The target is a bacterial aminoacyl-tRNA synthetase class I anticodon-binding domain-containing protein.

Target sequence: MDVFDLPQILRHNARFDLTKLQWLNGEYIRDLSADRFYELSVHALARAGIDTNPFPLAYVKAALDTCLGKVKLFSELPGYAGFYFVEEVSCDTEAAQKLFTPEAKPHLLKLRDALNQLTVFDAPTLETTLKDIARQLGIKPAALVHPVRLACTGKGAGPSLYHLLEVLGRTRVLQRLDRALTRVA

Starting minibinder sequence: ERLMHRVGKALVEYDVFGNSEEAERLFRELAEAFDAYNRGPSPERRERLERAAEALERSLEAER

Co-folded model of the target and the binder:
Amino acid sequence: MDVFDLPQILRHNARFDLTKLQWLNGEYIRDLSADRFYELSVHALARAGIDTNPFPLAYVKAALDTCLGKVKLFSELPGYAGFYFVEEVSCDTEAAQKLFTPEAKPHLLKLRDALNQLTVFDAPTLETTLKDIARQLGIKPAALVHPVRLACTGKGAGPSLYHLLEVLGRTRVLQRLDRALTRVA
Amino acid sequence: ERLMHRVGKALVEYDVFGNSEEAERLFRELAEAFDAYNRGPSPERRERLERAAEALERSLEAER
Repeated sequence: MDVFDLPQILRHNARFDLTKLQWLNGEYIRDLSADRFYELSVHALARAGIDTNPFPLAYVKAALDTCLGKVKLFSELPGYAGFYFVEEVSCDTEAAQKLFTPEAKPHLLKLRDALNQLTVFDAPTLETTLKDIARQLGIKPAALVHPVRLACTGKGAGPSLYHLLEVLGRTRVLQRLDRALTRVA
Repeated sequence: ERLMHRVGKALVEYDVFGNSEEAERLFRELAEAFDAYNRGPSPERRERLERAAEALERSLEAER
């Protein structure tokens, strides 16, 4: 570890009230102007080795907008939003085994094809589409939401699903779904 | 309050820009001063907290 890591320092110092410090840090972040939030976010991502320069400024801002109010430390941002800025996401092996199953494969294929056909790729349309496919399949929306989130972000939690899909865009979403589908045995 | 805003600013800047043993030492003093202030506010503890925030900010500015 070449650099001091605030979350690690906080974990190692039992003398401090970590909850109150993190709360105060989060309060300050929420009070930042949008431009200052973007600037500090880009620095935090770069410090973790995530380069945002290859991406259009509008894309970077849209991605970071989904993170507003979601982090108490800027050092959380690489884990929370890093998936926006990589070509391929990696998934936890156990989560992938639970969600990318032979039973889920036809469900994900049906959704994937529906997403490919959309004229408009925005959050309301994505939500309606996913819920309609779930209804047609006789399954709960969660049975599509969880594997889609894992496929697109590599994580089980994160920003609002339909907003993160809108930001990623059709091309990245389909690429990530296709990769998840190849992982089904 | 204005003191809490300054403390929050120093914490965020340390989180984003902190990259030295000196900055870490100053952060630990700030955290101790913050904890002491919250356990029992007093003019002395308020002044300690303010000095700790200022020292950390200055250290981070010197590093950038």

All structures and outcomes here are computed predictions, and none has been confirmed by experiment.

## Candidate 1: position 21

Problem: What is the expected affinity change for the binder's Glu21→Gln variant?

Solution: None to speak of. Neither side chain, on the binder's second helix, keeps a steady contact with the target, so removing the charge probably matters little. The starting design remains the baseline.

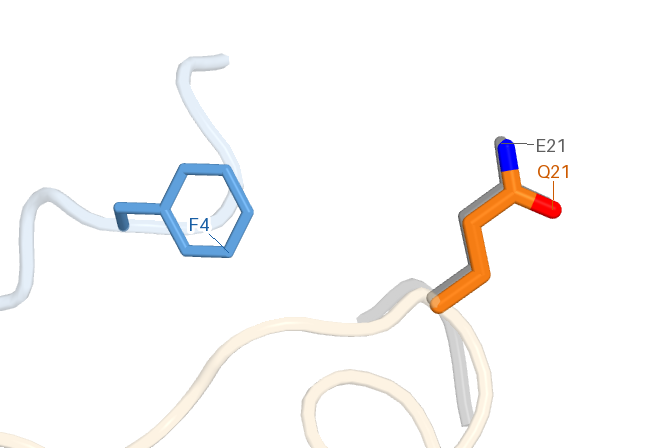
Glu21→Gln near target Phe4, with the old side chain gray, the new one orange and target residues blue. Throughout, dashed lines are the polar contacts of just the one model drawn; only those that persist from model to model count as bonds in the text.

## Candidate 2: positions 35 and 38

Problem: Do Asp35→Leu and Asn38→His make the modelled association less stable?

Solution: Yes, far less stable. The original second-helix residues only graze target Asp17 and Lys20, whereas their replacements pack against them. Added contact does not explain the loss, though leucine may be a poor neighbor for a charged aspartate. The baseline stands.

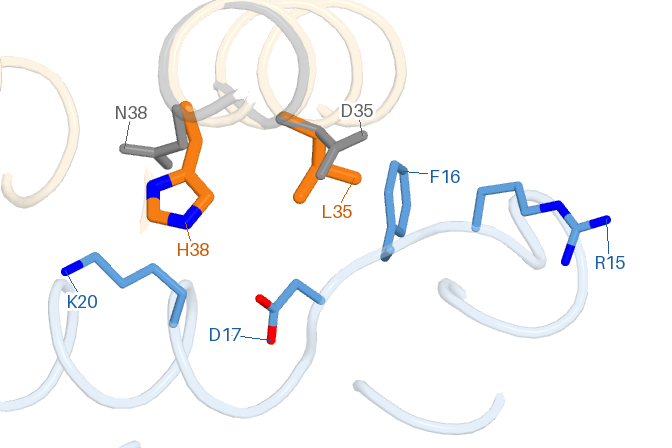
Asp35→Leu and Asn38→His with target Arg15, Phe16, Asp17 and Lys20.

## Candidate 3: positions 15 and 17

Problem: With Asp15→Ser and Phe17→Ile, would the binder be expected to lose its grip?

Solution: Yes, severely, and no reliable pose emerges. In the baseline's first helix, Asp15 hydrogen-bonds to target Ser75 and the backbone of Phe74 and Ser75, while Phe17 rests on target Leu40 and His43. Smaller side chains may fall short of both sites. Neither substitution is kept.

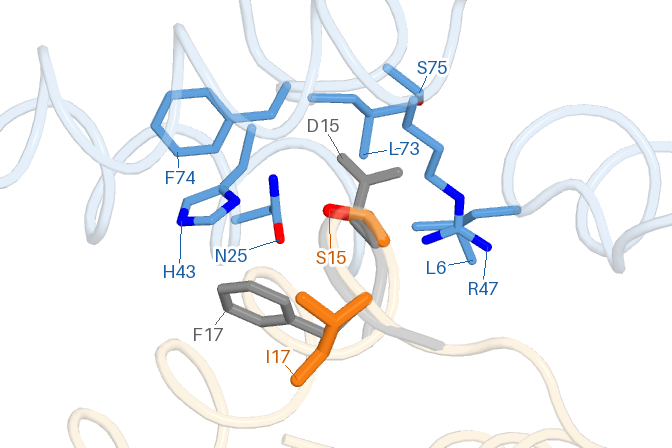
Asp15→Ser and Phe17→Ile laid onto the earlier pose, with target His43, Arg47, Leu73, Phe74 and Ser75.

## Candidate 4: positions 5 and 27

Problem: Is predicted binding diminished by His5→Arg and Phe27→Tyr?

Solution: No, it is enhanced. Arg5, on the first helix, lies against target Tyr28 as histidine did. On the second, Tyr27 gives up phenylalanine's packing on target Leu6, Ile9 and Leu10 and only brushes Leu21. Elsewhere, binder Val12 gains target Ile29 and binder Asp35 gains Phe16. Neither substitution can be credited alone, and both enter the baseline.

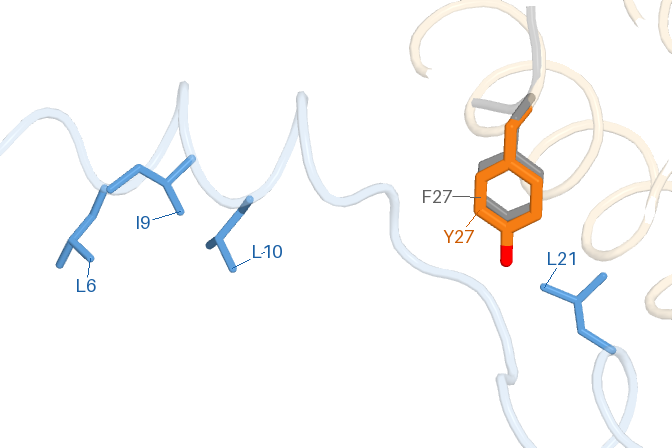
Phe27→Tyr with target Leu6, Ile9, Leu10 and Leu21.

## Candidate 5: positions 5 and 16

Problem: Is the computed effect of Arg5→Tyr and Val16→Trp on affinity positive, negative or null?

Solution: Strongly negative, with no dependable pose. Baseline Val16, late in the first helix, sits against target Phe74 and hydrogen-bonds through its backbone to Arg47. Tryptophan may be too large there, though replacing Arg5 beside target Tyr28 could also contribute. The baseline is unchanged.

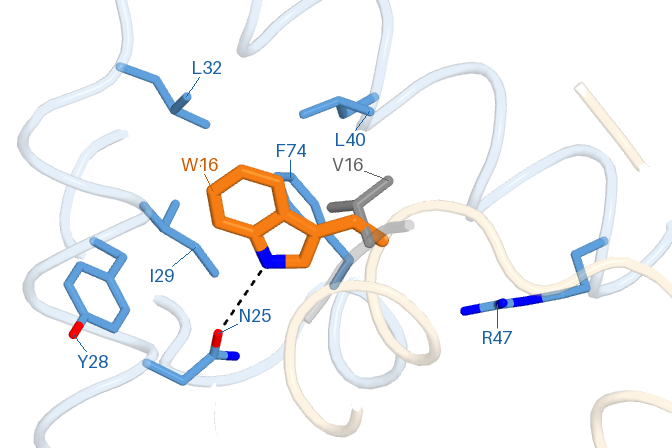
Val16→Trp with target Tyr28, Ile29, Leu40, Arg47 and Phe74.

## Candidate 6: positions 5 and 27

Problem: Could you say whether Arg5→Gln and Tyr27→His tend to improve or spoil predicted binding?

Solution: They tend to spoil it. Gln5 hardly reaches target Tyr28, which arginine packed against, and His27 loses even tyrosine's light touch on target Leu21. Both replacements are shorter and plausibly cover less of the target. Arg5 and Tyr27 stay.

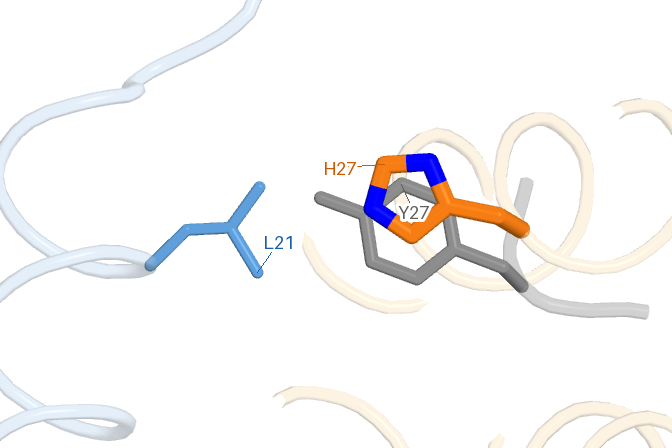
Tyr27→His with target Leu21.

## Candidate 7: position 8

Problem: What affinity change is expected from Gly8→Ala?

Solution: An increase. Glycine, in the first helix, scarcely meets target Leu24 and Tyr28, while alanine packs on both. Its methyl group probably fills a small gap, and alanine also favors helix formation. The gain comes despite binder Met4 leaving target Leu24 and binder Val12 losing a backbone hydrogen bond to Asn25. Ala8 joins the baseline.

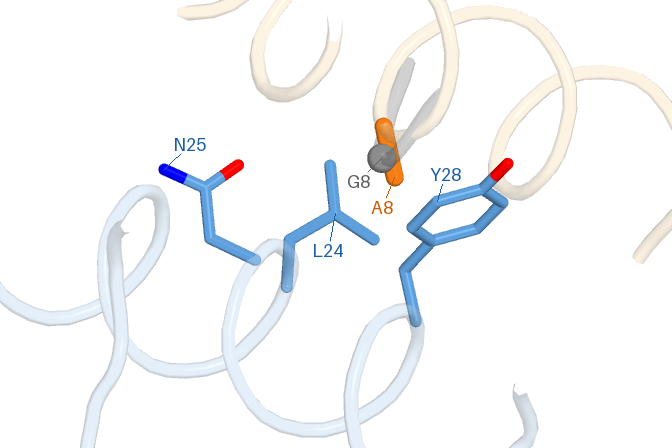
Gly8→Ala with target Leu24, Asn25 and Tyr28.

## Candidate 8: positions 15 and 31

Problem: Do Asp15→Ala and Ala31→Leu destabilize the predicted complex?

Solution: Yes, it becomes less stable. Leu31, on the second helix, extends alanine's contact with target Phe16 to Ile9 and Leu21. Ala15, however, forfeits the hydrogen bonds to target Phe74 and Ser75. The extra hydrophobic packing seemingly cannot repay that polar loss, and the pair is set aside.

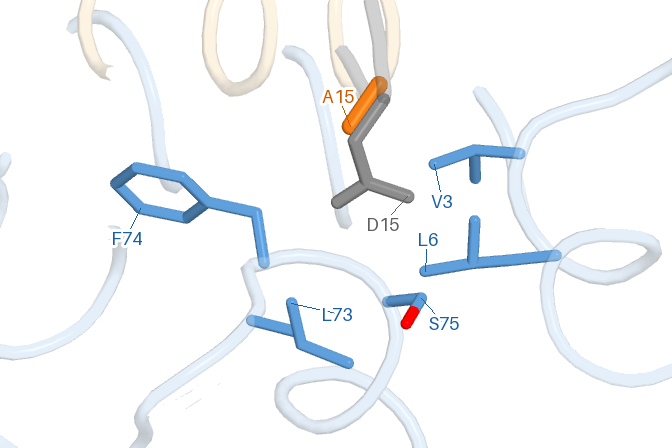
Asp15→Ala with target Leu73, Phe74 and Ser75.

## Candidate 9: positions 19 and 35

Problem: Would a binder carrying Asn19→Arg and Asp35→Ser be expected to loosen its grip?

Solution: No, its grip should tighten. Ser35 keeps aspartate's contact with target Phe16 and its hydrogen bond to the Asp17 backbone, and now packs on Asp17 too. Removing a negative charge beside that aspartate may help, provided the replacement is small or polar, given the earlier result with leucine. In the binder's loop, Arg19 approaches target Arg47, which asparagine barely reached, and these like charges offer no obvious benefit. Both substitutions pass into the baseline.

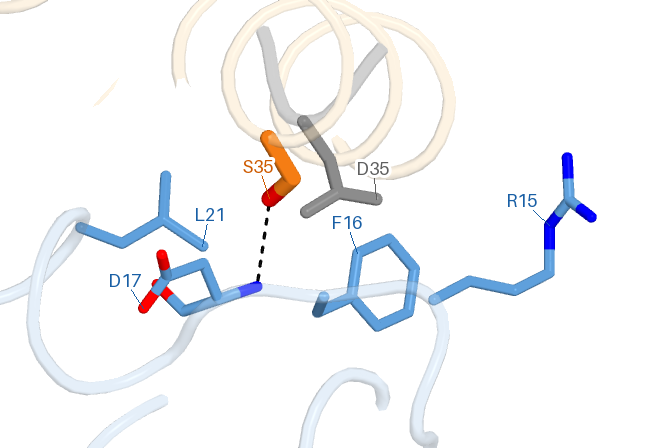
Asp35→Ser with target Arg15, Phe16, Asp17 and Leu21.

## Candidate 10: positions 5 and 9

Problem: Is modelled binding diminished in the Arg5→Phe, Lys9→Val variant?

Solution: Yes, greatly, and the binder finds no convincing placement. In the current baseline, Arg5 forms a salt bridge with target Asp31, and Lys9, a helical turn away, lies on target Tyr28. Phenylalanine cannot supply the charge, and valine is short and less comfortable in a helix, so either could be responsible. Both are dropped.

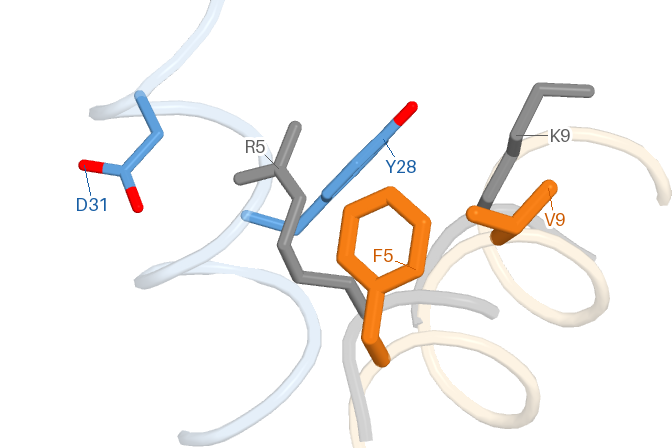
Arg5→Phe and Lys9→Val with target Tyr28 and Asp31.

## Candidate 11: positions 15 and 31

Problem: Do Asp15→Ala and Ala31→Phe have a positive, negative or null effect on predicted affinity?

Solution: A strongly negative one. Ala15 again loses the hydrogen bonds to target Phe74 and Ser75. Ala31 nestled among target Leu10, Phe16 and Leu21, whereas Phe31 meets Leu6, Asp17 and Leu21, and the whole pose shifts. The ring may be too bulky for the space, compounding the polar loss. The baseline holds.

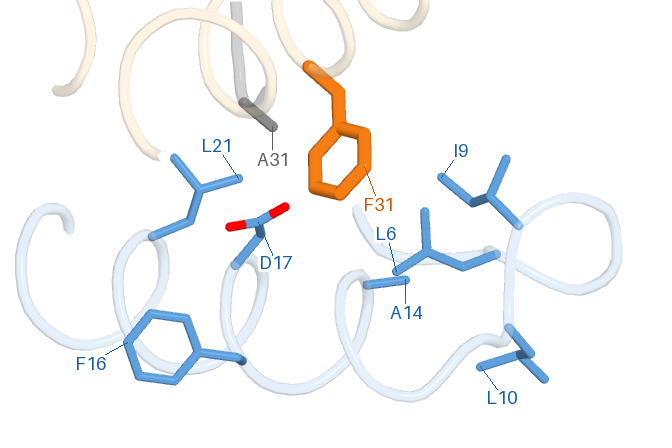
Ala31→Phe with target Leu6, Leu10, Phe16, Asp17 and Leu21.

## Candidate 12: positions 13 and 32

Problem: Would you expect Glu13→Met and Glu32→Val to improve or spoil binding?

Solution: They are predicted to spoil it. Met13, on the first helix, trades a salt bridge with target Arg36 for packing on Leu40. Val32, on the second, loses a salt bridge with target Arg15 and all steady contact, including with Phe16. These arginines appear to prefer acidic partners, so both glutamates remain.

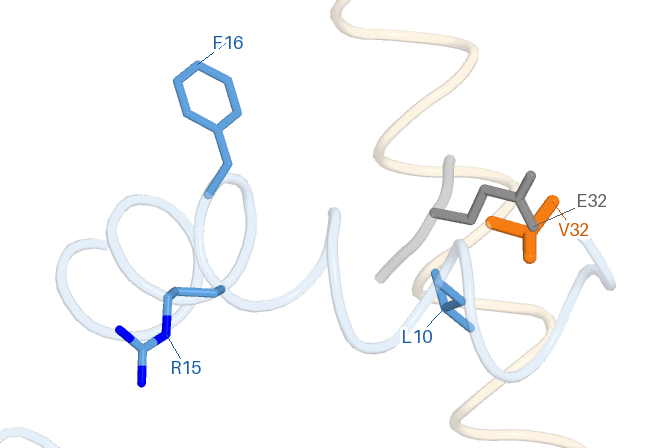
Glu32→Val with target Leu10, Arg15 and Phe16.

## Candidate 13: positions 9 and 19

Problem: How is affinity expected to change with Lys9→Leu and Arg19→Trp?

Solution: It falls sharply, and no trustworthy pose remains. Leucine may fit target Tyr28 less well than lysine's flexible chain. Tryptophan removes the like charge near target Arg47 but puts a large ring in the binder's loop. Their effects cannot be separated, and neither is retained.

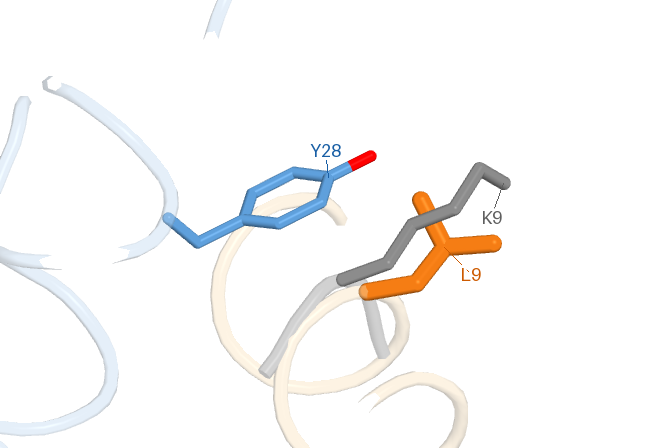
Lys9→Leu with target Tyr28.

## Candidate 14: positions 19 and 24

Problem: Do Arg19→His and Glu24→Met make the computed association less stable?

Solution: Yes, stability declines. His19 only skims target Arg47, easing the apparent repulsion, but Met24 loses glutamate's packing on target Ile9. Nearby on the second helix, Arg28 also leaves Ile9, and Ala31 leaves target Phe16 and Leu21. A new salt bridge from binder Arg39 to target Asp17 apparently fails to compensate. The baseline is kept.

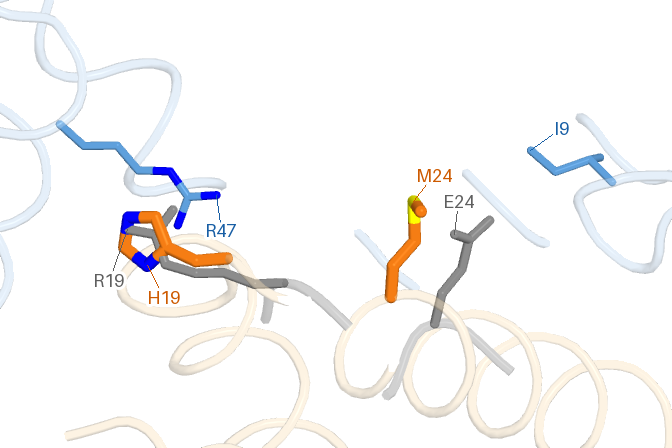
Arg19→His and Glu24→Met with target Ile9 and Arg47.

## Candidate 15: positions 17 and 34

Problem: If the Phe17→Thr, Phe34→Trp variant were made, would it be expected to lose grip?

Solution: Yes, badly, with no credible pose. Baseline Phe17 covers target Leu40 and His43, and Phe34, on the second helix, lies across target Lys20, Leu21 and Leu24. Threonine may leave the first site underfilled, while tryptophan may crowd the second. Both phenylalanines stay.

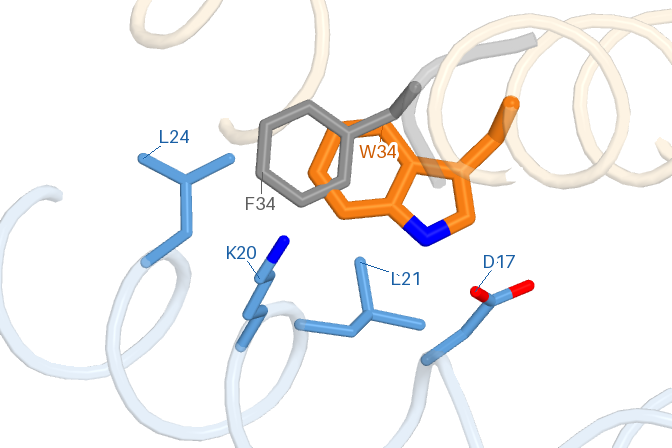
Phe34→Trp with target Asp17, Lys20, Leu21 and Leu24.

## Candidate 16: positions 8 and 14

Problem: Do Ala8→Tyr and Tyr14→Phe diminish predicted binding?

Solution: Yes, drastically, leaving the binder's placement uncertain. Tyr14, on the first helix, only grazes target Ile9 and Arg47, so its hydroxyl seems the smaller loss. More likely, the gap by target Leu24 and Tyr28 that accepts alanine cannot hold a ring. The baseline carries on.

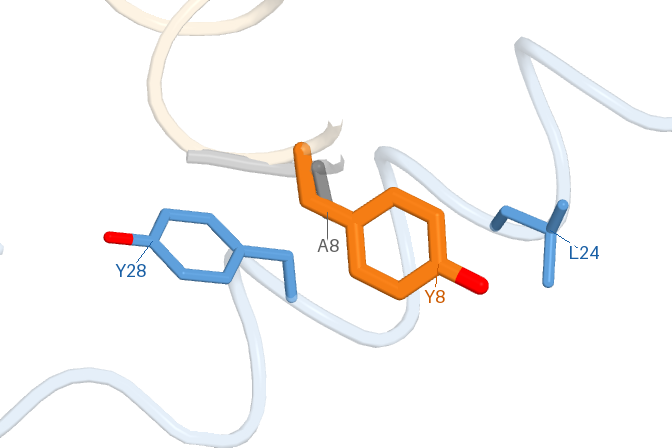
Ala8→Tyr with target Leu24 and Tyr28.

## Candidate 17: positions 24 and 28

Problem: Is the modelled effect of Glu24→Asp and Arg28→Trp on affinity positive, negative or null?

Solution: Negative. Both original residues pack on target Ile9. The shorter Asp24 makes no steady contact, and Trp28 meets target Phe16 instead. Binder Tyr27 also loses target Leu10, which it had come to rest on, suggesting that this stretch of helix sits less snugly. Neither substitution is adopted.

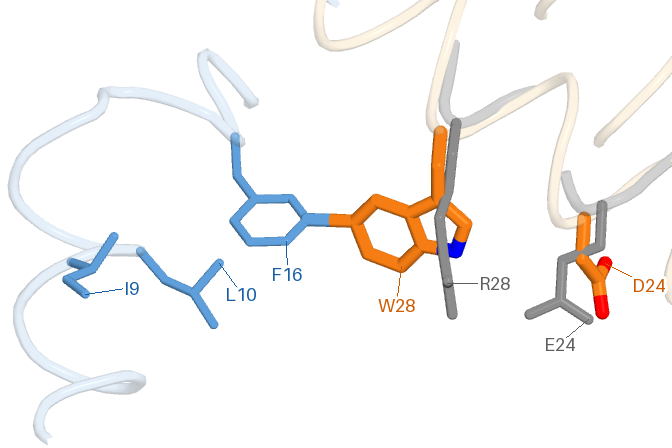
Glu24→Asp and Arg28→Trp with target Ile9, Leu10 and Phe16.

## Candidate 18: position 9

Problem: Can you tell whether Lys9→Arg tends to improve or spoil predicted binding?

Solution: It seems to do neither. Arginine packs on target Tyr28 just as lysine does, although binder Arg28 loses target Ile9. Either long, positively charged side chain appears to suit this position, and the baseline keeps Lys9.

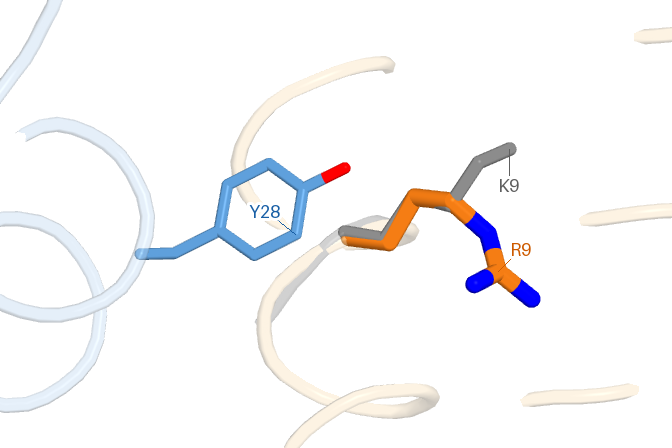
Lys9→Arg with target Tyr28.

## The final design and what the target favors

The best design is candidate 9, which carries His5→Arg, Gly8→Ala, Asn19→Arg, Phe27→Tyr and Asp35→Ser. It has a confidently modelled interface and is predicted to bind far better than the start.

Final sequence: ERLMRRVAKALVEYDVFGRSEEAERLYRELAEAFSAYNRGPSPERRERLERAAEALERSLEAER

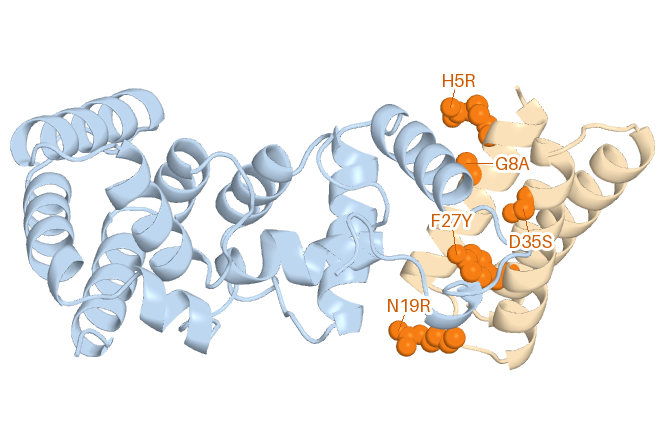
The final complex, with the target pale blue, the binder pale orange and side chains that differ from the start as orange spheres.

On the binder's first helix, the predictions favor Arg5 near target Asp31, a small Ala8 against Leu24 and Tyr28, and lysine or arginine at position 9 along Tyr28. Binder Val12 and Val16 pack on target Phe74, and binder Phe17 covers Leu40 and His43. Glu13 pairs with target Arg36, while Asp15 hydrogen-bonds to target Phe74 and Ser75.

On the second helix, they favor Glu24, Tyr27 and Arg28 around target Ile9, a small Ala31 beside Phe16, and Glu32 paired with Arg15. Binder Phe34 spans target Lys20, Leu21 and Leu24, and the small, polar Ser35 suits target Asp17.

The predictions discourage large rings at binder positions 8, 16 and 31, replacing the phenylalanines at 17 and 34, and trading salt bridges or hydrogen bonds for hydrophobic bulk. These warnings come from paired substitutions, so each is an inference, and Gly8→Ala is the only predicted gain traced to a single change.